# Substitutions in a minibinder against A-type ATP synthase subunit F

The target was subunit F of the A-type ATP synthase from Haloferax volcanii.

Target sequence: MSQEIAVIGSPDFTTGFRLAGVRKFENVPDEAKDDELDEAVTRTLEDEDVGIIVMHEDDLDHLSRNARQSVERSIEPTLVTLGGSGGASGLRDQIKRAIGIDLMDE

Starting binder sequence: MIERLYRIVERMDKKLARLAKLNKQAKKGGSDKIAEEMAVIIAEFLEDSSEFQRLLKKVIAIRAANN

Predicted starting complex, target first:
């Protein structure tokens, strides 16, 4: 099944992906992230064509607790991050959760 | 099955690290070569992600059936 990547972030972050052919974006400038990022993530989570969400690691701190948990725990679409130490660390957490290892860092 | 999940994640980590470097370079003034390399990596990353999602769903289903 073919799915698309969606990139959420400031234009600085999203433009390179657009030039590379990614079609789905939520452009949220830095000054609007506290006000708009929750809805951007929610819209993207509800988009059935999106299989992967790409965000900068630091942007997760602008999400409400509920939105952050929702995007971090989603299997399809899957969240991956750039810019921090995280990368695909959320996917390792998903594996642990799927096999029943208790995650204590919440 | 679990070992394979971790190997897929390792491949995805490497691609994410490369994408981060390329995206930083694209910010400074993108070139056709930067965009083309990102596009290839993105296509490969989508395949990895699809494999990860399928296998993770199987693990969840097997665990649910065994409980």
């Amino acid at each position: 099944m073919s799915q698309e990547i969606a990139v959420i972030g400031s234009p600085d972050f999203t433009t390179g992906f657009r030039l590379a052919g990614v079609r789905k974006f939520e452009n949220v400038p830095d000054e609007a992230k506290d006000d708009e990022l929750d809805e951007a993530v929610t819209r993207t989570l509800e988009d059935e064509d999106v299989g992967i969400i790409v965000m900068h690691e630091d942007d997760l701190d602008h999400l409400s607790r509920n939105a952050r948990q929702s995007v971090e725990r989603s299997i399809e679409p899957t969240l991956v991050t750039l810019g921090g130490s995280g990368g695909a660390s959320g996917l390792r957490d998903q594996i642990k959760r799927a096999i029943g290892i208790d995650l204590m860092d919440e | 099955m679990i070992e394979r999940l971790y190997r897929i994640v390792e491949r995805m980590d490497k691609k994410l690290a490369r994408l981060a470097k390329l995206n930083k370079q694209a910010k400074k003034g993108g070139s056709d070569k930067i965009a083309e390399e990102m596009a290839v990596i993105i296509a490969e990353f989508l395949e990895d992600s699809s494999e990860f999602q399928r296998l993770l769903k199987k693990v969840i289903a097997i665990r649910a059936a065994n409980n």

All structures and binding effects described here came from computational prediction, and none was measured.

## The ends of the interface and its polar edge

The first variant changed R to H at position 63 of the starting design, which served as the reference. R63, late in the binder's second helix, lay against target I99 and hydrogen-bonded to its backbone. Predicted binding was essentially unchanged, and the reference stayed. H63 still touched target I99 without the hydrogen bond, suggesting that this bond contributed little.

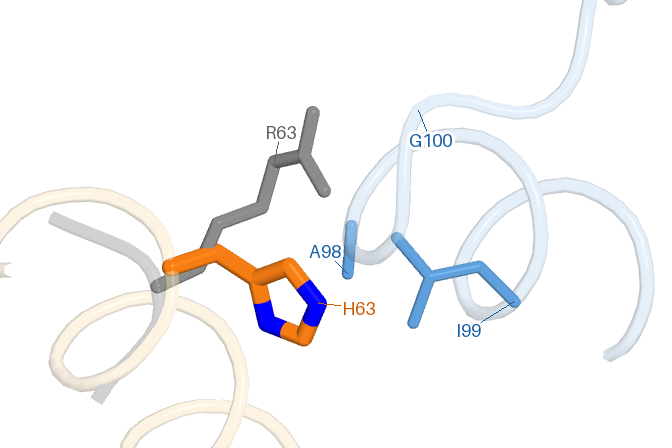
R to H at position 63, with the old side chain in gray, the new one in orange and target A98, I99 and G100 in blue. Each close-up shows one of several predicted models, with close polar atoms joined by dashes; the discussion ignores those that don't recur across predictions.

The next variant altered the first helix: I to V at position 2, Y to F at 6, N to A at 23 and K to A at 27. I2 had touched target I99, Y6 target R92 and I95, and K27 target D12, while N23 met target F17 and bonded to the backbone of target F13. The predicted effect was negative. V2 and F6 kept their partners, but A23 lost the hydrogen bond and A27 hardly reached target D12. Shortening these two polar side chains may have been the cost, though neither was tested alone.

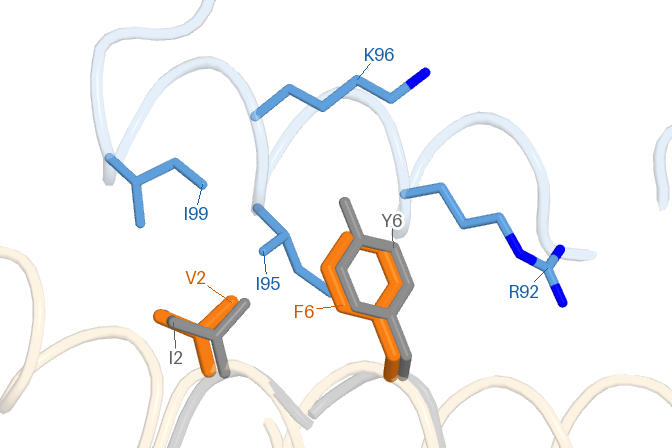
Y to F at position 6 and I to V at position 2, beside target R92, I95, K96 and I99.

In the second helix, I to M at position 42 was combined with Q to R at 53 and K to R at 57. I42 had rested on target I5 and F17, Q53 had hydrogen-bonded to target T78 and the backbone of target G51 and I75, and K57 had formed a salt bridge with target E76. Predicted binding stayed about level, and the variant was set aside. M42 also reached target A20 and V22, and both arginines paired with target E76, perhaps offsetting the loss of the glutamine's hydrogen bonds.

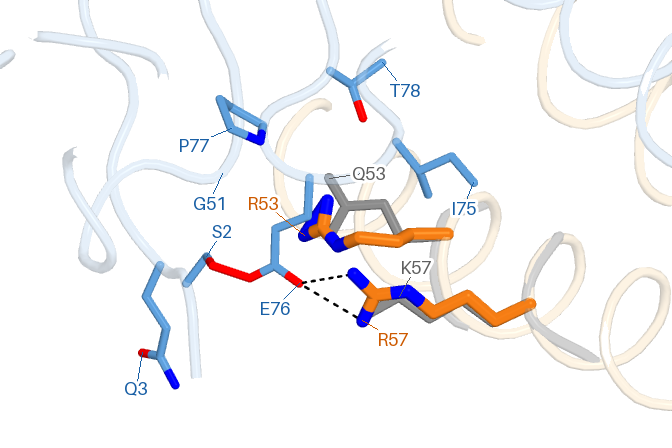
Q to R at position 53 and K to R at position 57, near target G51, I75, E76 and T78.

## The hydrophobic center

Another variant changed I to M at position 2, L to I at 16 and F to V at 52. I2 had contacted target I99, L16 target V80, L82, G87 and A88, and F52 target L91 and I95. Predicted binding was much weaker. All the new residues kept those partners, although binder Y6 and V9 lost contact with target R92. Isoleucine and valine branch close to the backbone, and valine is much smaller than phenylalanine, so a poorer fit at 16 or 52 was plausible.

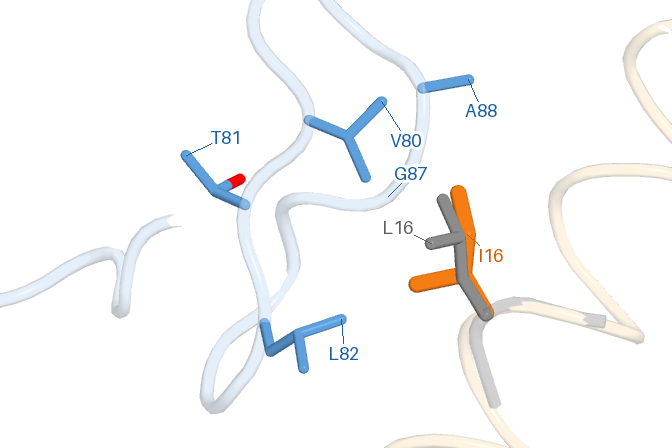
L to I at position 16, among target V80, L82, G87 and A88.

I to F at position 2 came next, with V to D at 9 and L to V at 46. I2 had sat on target I99, V9 on target L91 and R92, and L46 on target I5 and I52. The predicted effect was strongly negative. F2 and V46 retained the old contacts, but D9 left target L91 and formed a salt bridge with target R92, which lost its bridge to binder D13. The aspartate may have given up nonpolar packing merely to replace an existing charge pair, though its share was not isolated.

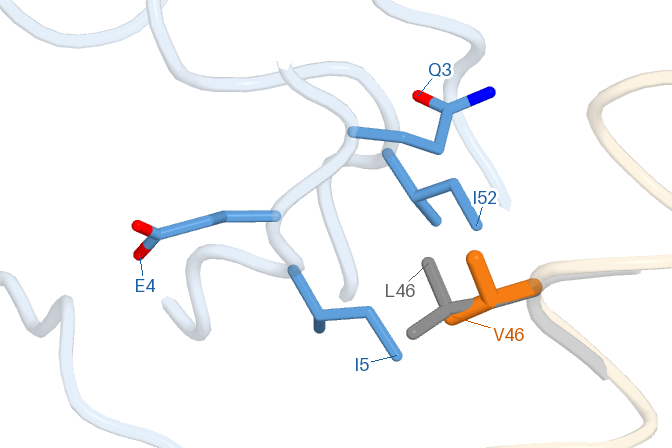
L to V at position 46, with target Q3, E4, I5 and I52.

The following variant carried D to M at position 13, M to Y at 38, I to Y at 42 and I to W at 60. D13 had paired with target R92 and bonded to the backbone of target A88. M38 had touched target G16 and F17, I42 target I5 and F17, and I60 target A98. Binding was predicted to be far weaker. The binder could not be placed reliably on the target, so no new contacts could be read. Losing a polar anchor while adding three bulky rings may have spoiled the fit.

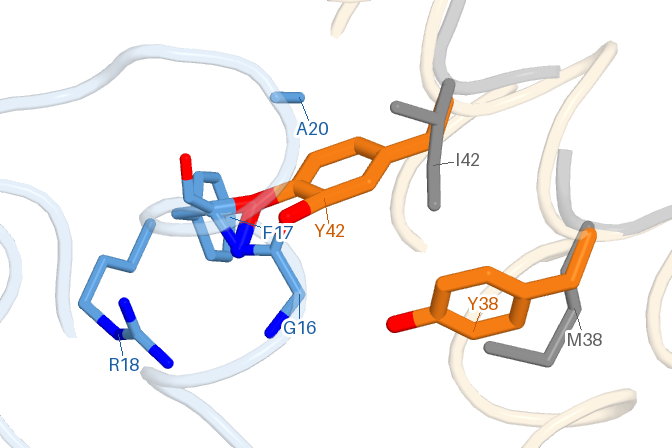
I to Y at position 42 and M to Y at position 38, with the old binder overlaid on the new pose near target G16, F17, R18 and A20.

A single substitution, L to F at position 56, replaced a leucine that touched target I75 and Q94. The predicted effect was neutral, and leucine was retained. F56 kept target Q94 and exchanged target I75 for A98, apparently an even trade.

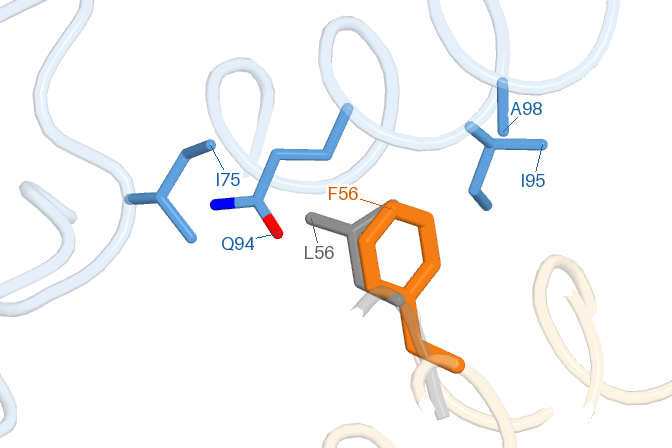
L to F at position 56, beside target I75, Q94, I95 and A98.

Y to M at position 6 was then joined by S to N at 49 and F to S at 52. Y6 had lain against target R92 and I95, S49 against target I52, and F52 against target L91 and I95. This variant had weaker predicted binding. N49 added a hydrogen bond to target Q3, but M6 lost target R92 and S52 only grazed target L91. Removing two aromatic rings from this target helix probably outweighed the polar gains.

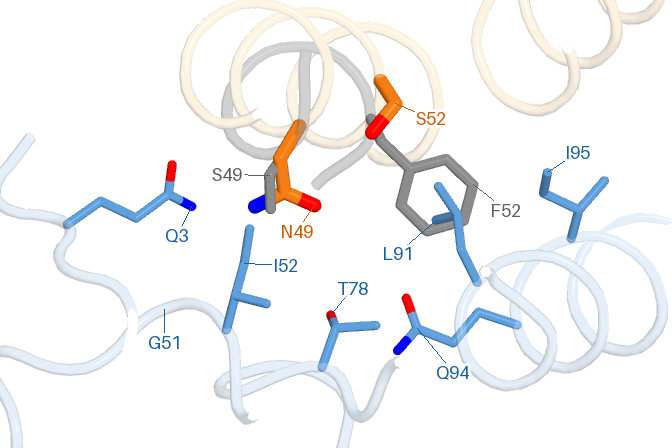
S to N at position 49 and F to S at position 52, with target Q3, I52, T78, L91 and I95.

## Around target L82, F17 and I99

The next variant changed A to D at position 20, where the binder's alanine touched target L82. Predicted binding was stronger, and this variant became the reference. D20 kept that contact and hydrogen-bonded to the backbone of target G83, while binder K27 gained a salt bridge with target D12. That bridge had also appeared in variants that did not improve, so the likelier explanation was the carboxylate accepting a bond from the target loop.

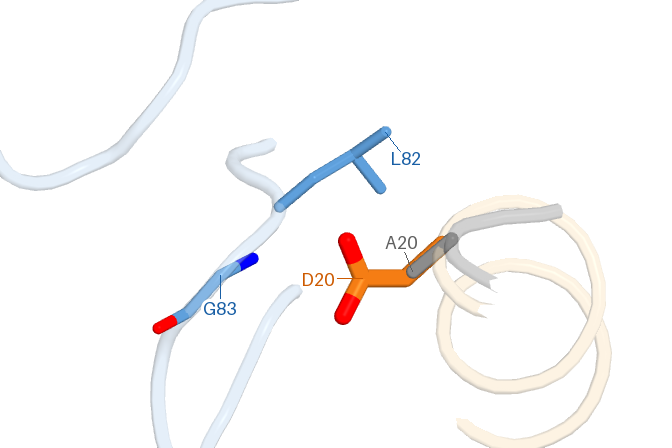
A to D at position 20, next to target L82 and G83.

With D20 in place, I to F at position 42 replaced the isoleucine resting on target I5 and F17. The predicted effect was negative. F42 additionally reached target A20 and V22, but binder M38 lost target F17 and binder A39 lost target A20. Flexible methionine had reached the same residues without evident harm, so the rigid ring probably disturbed its neighbors.

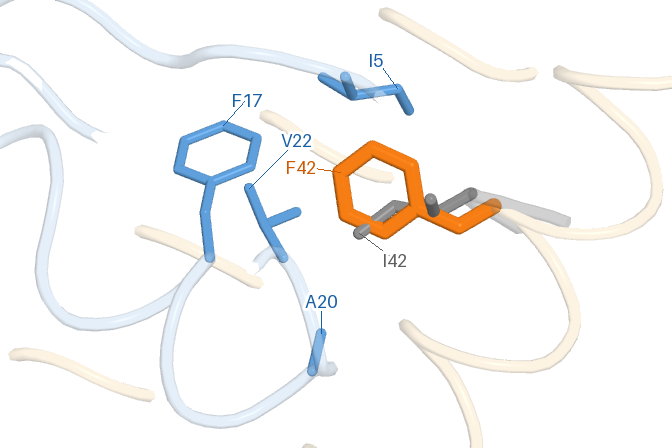
I to F at position 42, among target I5, F17, A20 and V22.

A broader variant combined D to V at position 20, K to H at 27, L to F at 56 and R to I at 63. D20 and R63 had bonded to the target backbone at G83 and I99 respectively, K27 had paired with target D12, and L56 had touched target I75 and Q94. Much weaker binding was predicted. All four positions still contacted the target, with I63 shifting to target A98, I101 and D102, but both hydrogen bonds and the salt bridge vanished. Since F56 and the loss of the bond at 63 had each been tolerated, suspicion fell on positions 20 and 27 or on the combination.

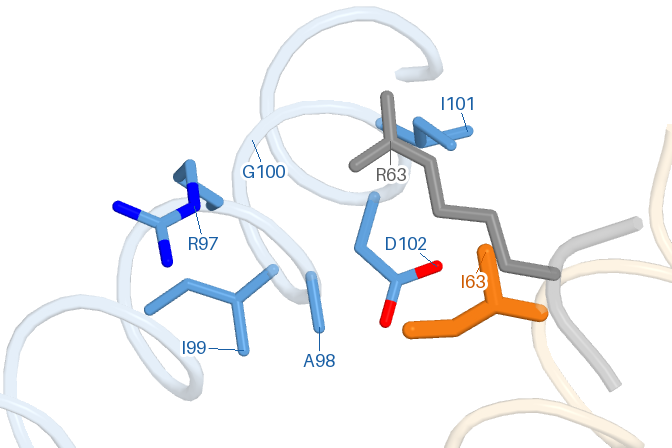
R to I at position 63, near target A98, I99, I101 and D102.

A to G at position 35 was tried with F to L at 45 and R to K at 63. A35 had touched target L19, F45 had covered target I52 and V80, and R63 had bonded to target I99. The predicted effect was positive, and all three substitutions entered the reference. Each new residue made only glancing contact, while binder V9 gained target A88, binder D13 gained target G86 and binder L19 gained target F17. Smaller side chains may have let the first helix settle closer, but the local contacts did not explain the result.

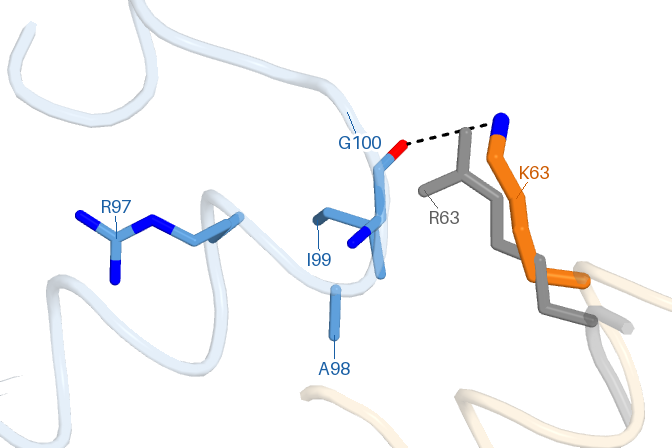
R to K at position 63, beside target R97, A98, I99 and G100.

The next variant changed L to M at position 5, L to W at 19, N to F at 23 and K to N at 27. L5 had touched target I95, L19 and N23 target F17, and K27 target D12, with N23 also bonding to the backbone of target F13. Predicted binding became far weaker. W19 spread onto target A20 and L82, but F23 lost the hydrogen bond, N27 had no stable partner, and binder D20 came off target L82. Crowding and lost polar contacts were both possible causes, the latter echoing the earlier alanines at 23 and 27.

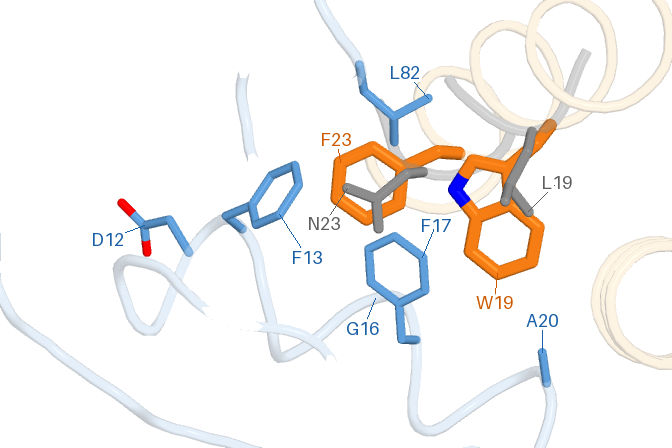
L to W at position 19 and N to F at position 23, with target F13, G16, F17, A20 and L82.

On its own, L to W at position 16 replaced the leucine nestled among target V80, L82, G87 and A88. The predicted effect was large and negative. W16 reached target I52 and V54 but left target G87 and A88, and binder D13 lost a hydrogen bond to the backbone of target G87. Together with the earlier isoleucine variant, this suggested a site that selected for leucine's shape as well as its hydrophobicity.

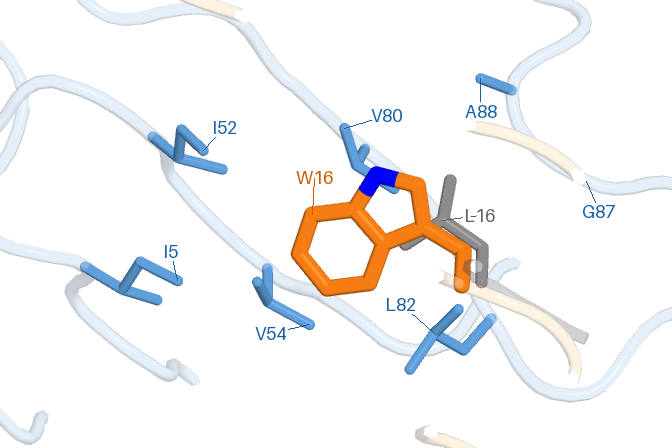
L to W at position 16, among target I52, V54, V80, L82, G87 and A88.

## The rim of the hydrophobic patch

E to D at position 10 was combined with F to Y at 52 and K to R at both 57 and 63. E10 had made no lasting contact, F52 had rested on target L91 and I95, K57 had paired with target E76, and K63 had brushed target A98 and I99. Predicted binding was slightly stronger, and all four substitutions were carried forward. D10 formed a salt bridge with target R92, and Y52 kept the ring's packing while bonding to target Q94 and the backbone of target L91. R57 preserved the salt bridge, and R63 bonded to the backbone of target A98 and I99. Any of the added polar contacts could have supplied the small gain.

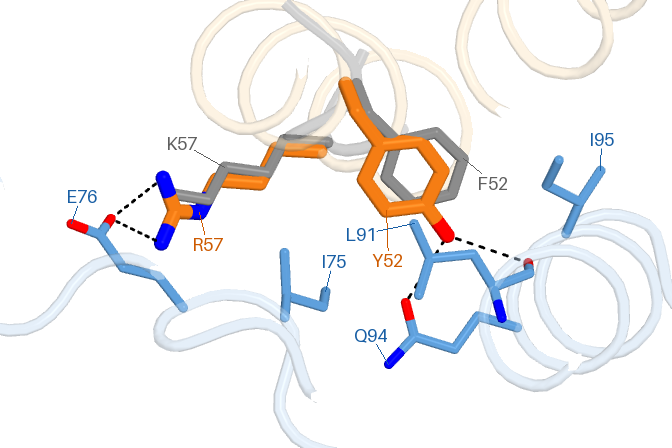
F to Y at position 52 and K to R at position 57, near target E76, L91, Q94 and I95.

Another variant brought together E to K at position 37, I to M at 42 and R to K at 63. E37 had no stable target partner, I42 touched target I5 and F17, and R63 bonded to target A98 and I99. Predicted binding hardly moved, so the reference stood. K37 likewise found no partner, M42 again added target A20 and V22, and K63 kept the bond to target I99. These positions appeared to tolerate such changes.

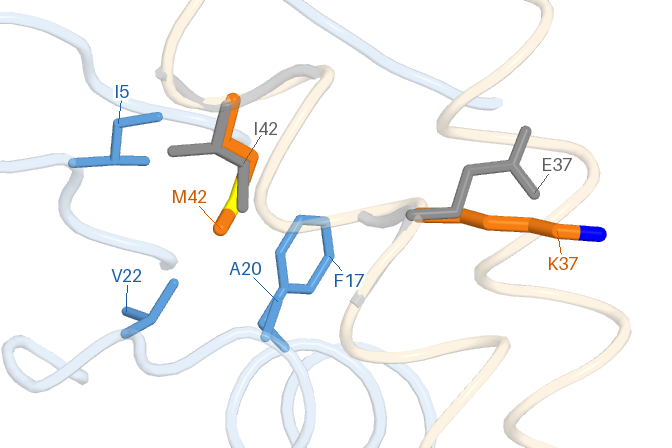
I to M at position 42 and E to K at position 37, with target I5, F17, A20 and V22.

L to I at position 19 was tested with Q to L at 53 and I to N at 60. Binder L19 had touched target F17, Q53 had hydrogen-bonded to target G51, I75 and T78, and I60 had lain against target A98. The outcome was weaker predicted binding. I19 added target L82, but L53 only touched target E76, and N60 scarcely met target A98. Unlike the earlier arginine, leucine offered no salt bridge in place of the glutamine's bonds, a likely cost alongside the lost packing at 60.

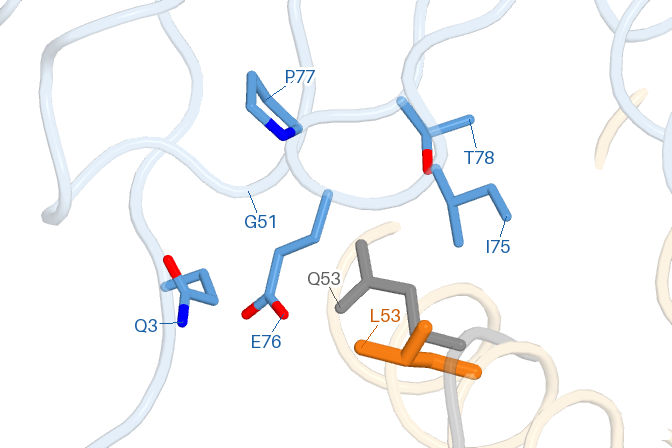
Q to L at position 53, beside target G51, I75, E76 and T78.

## The whole interface

The best design was the reference carrying D10, D20, G35, L45, Y52 and R57, with position 63 returned to its original arginine. Its predicted binding was far stronger than that of the starting design, and its interface was modeled with confidence.

Final binder sequence: MIERLYRIVDRMDKKLARLDKLNKQAKKGGSDKIGEEMAVIIAELLEDSSEYQRLLRKVIAIRAANN

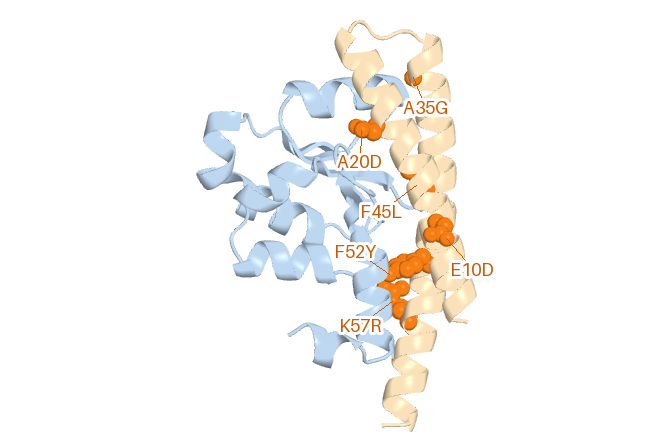
The final complex, with the target in pale blue, the binder in pale orange and the side chains that differ from the start as orange spheres.

The predictions favored a closely fitted nonpolar center. It had leucine at binder position 16 against target V80 and L82, isoleucine or methionine at 42 against target I5 and F17, and L5, Y6, V9 and an aromatic ring at 52 along the target helix bearing L91 and I95. The smaller G35 and L45 were favored as part of a group, without being tested separately.

Around that center, the predictions favored polar side chains with specific partners: aspartates at 10 and 13 for target R92, asparagine at 23 and glutamine at 53 for the target backbone, lysine at 27 near target D12, and a positive charge at 57 for target E76. Aspartate at 20 was the only substitution to strengthen predicted binding on its own, although its bond to target G83 was absent from the final model. Position 63 was comparatively permissive.

The predictions disfavored large rings at 16 and 42, even when they touched new target residues. With less certainty, because the substitutions came in groups, they also disfavored a charge at 9, a small residue at 52, and nonpolar replacements for the hydrogen-bonding side chains at 13, 23 and 53.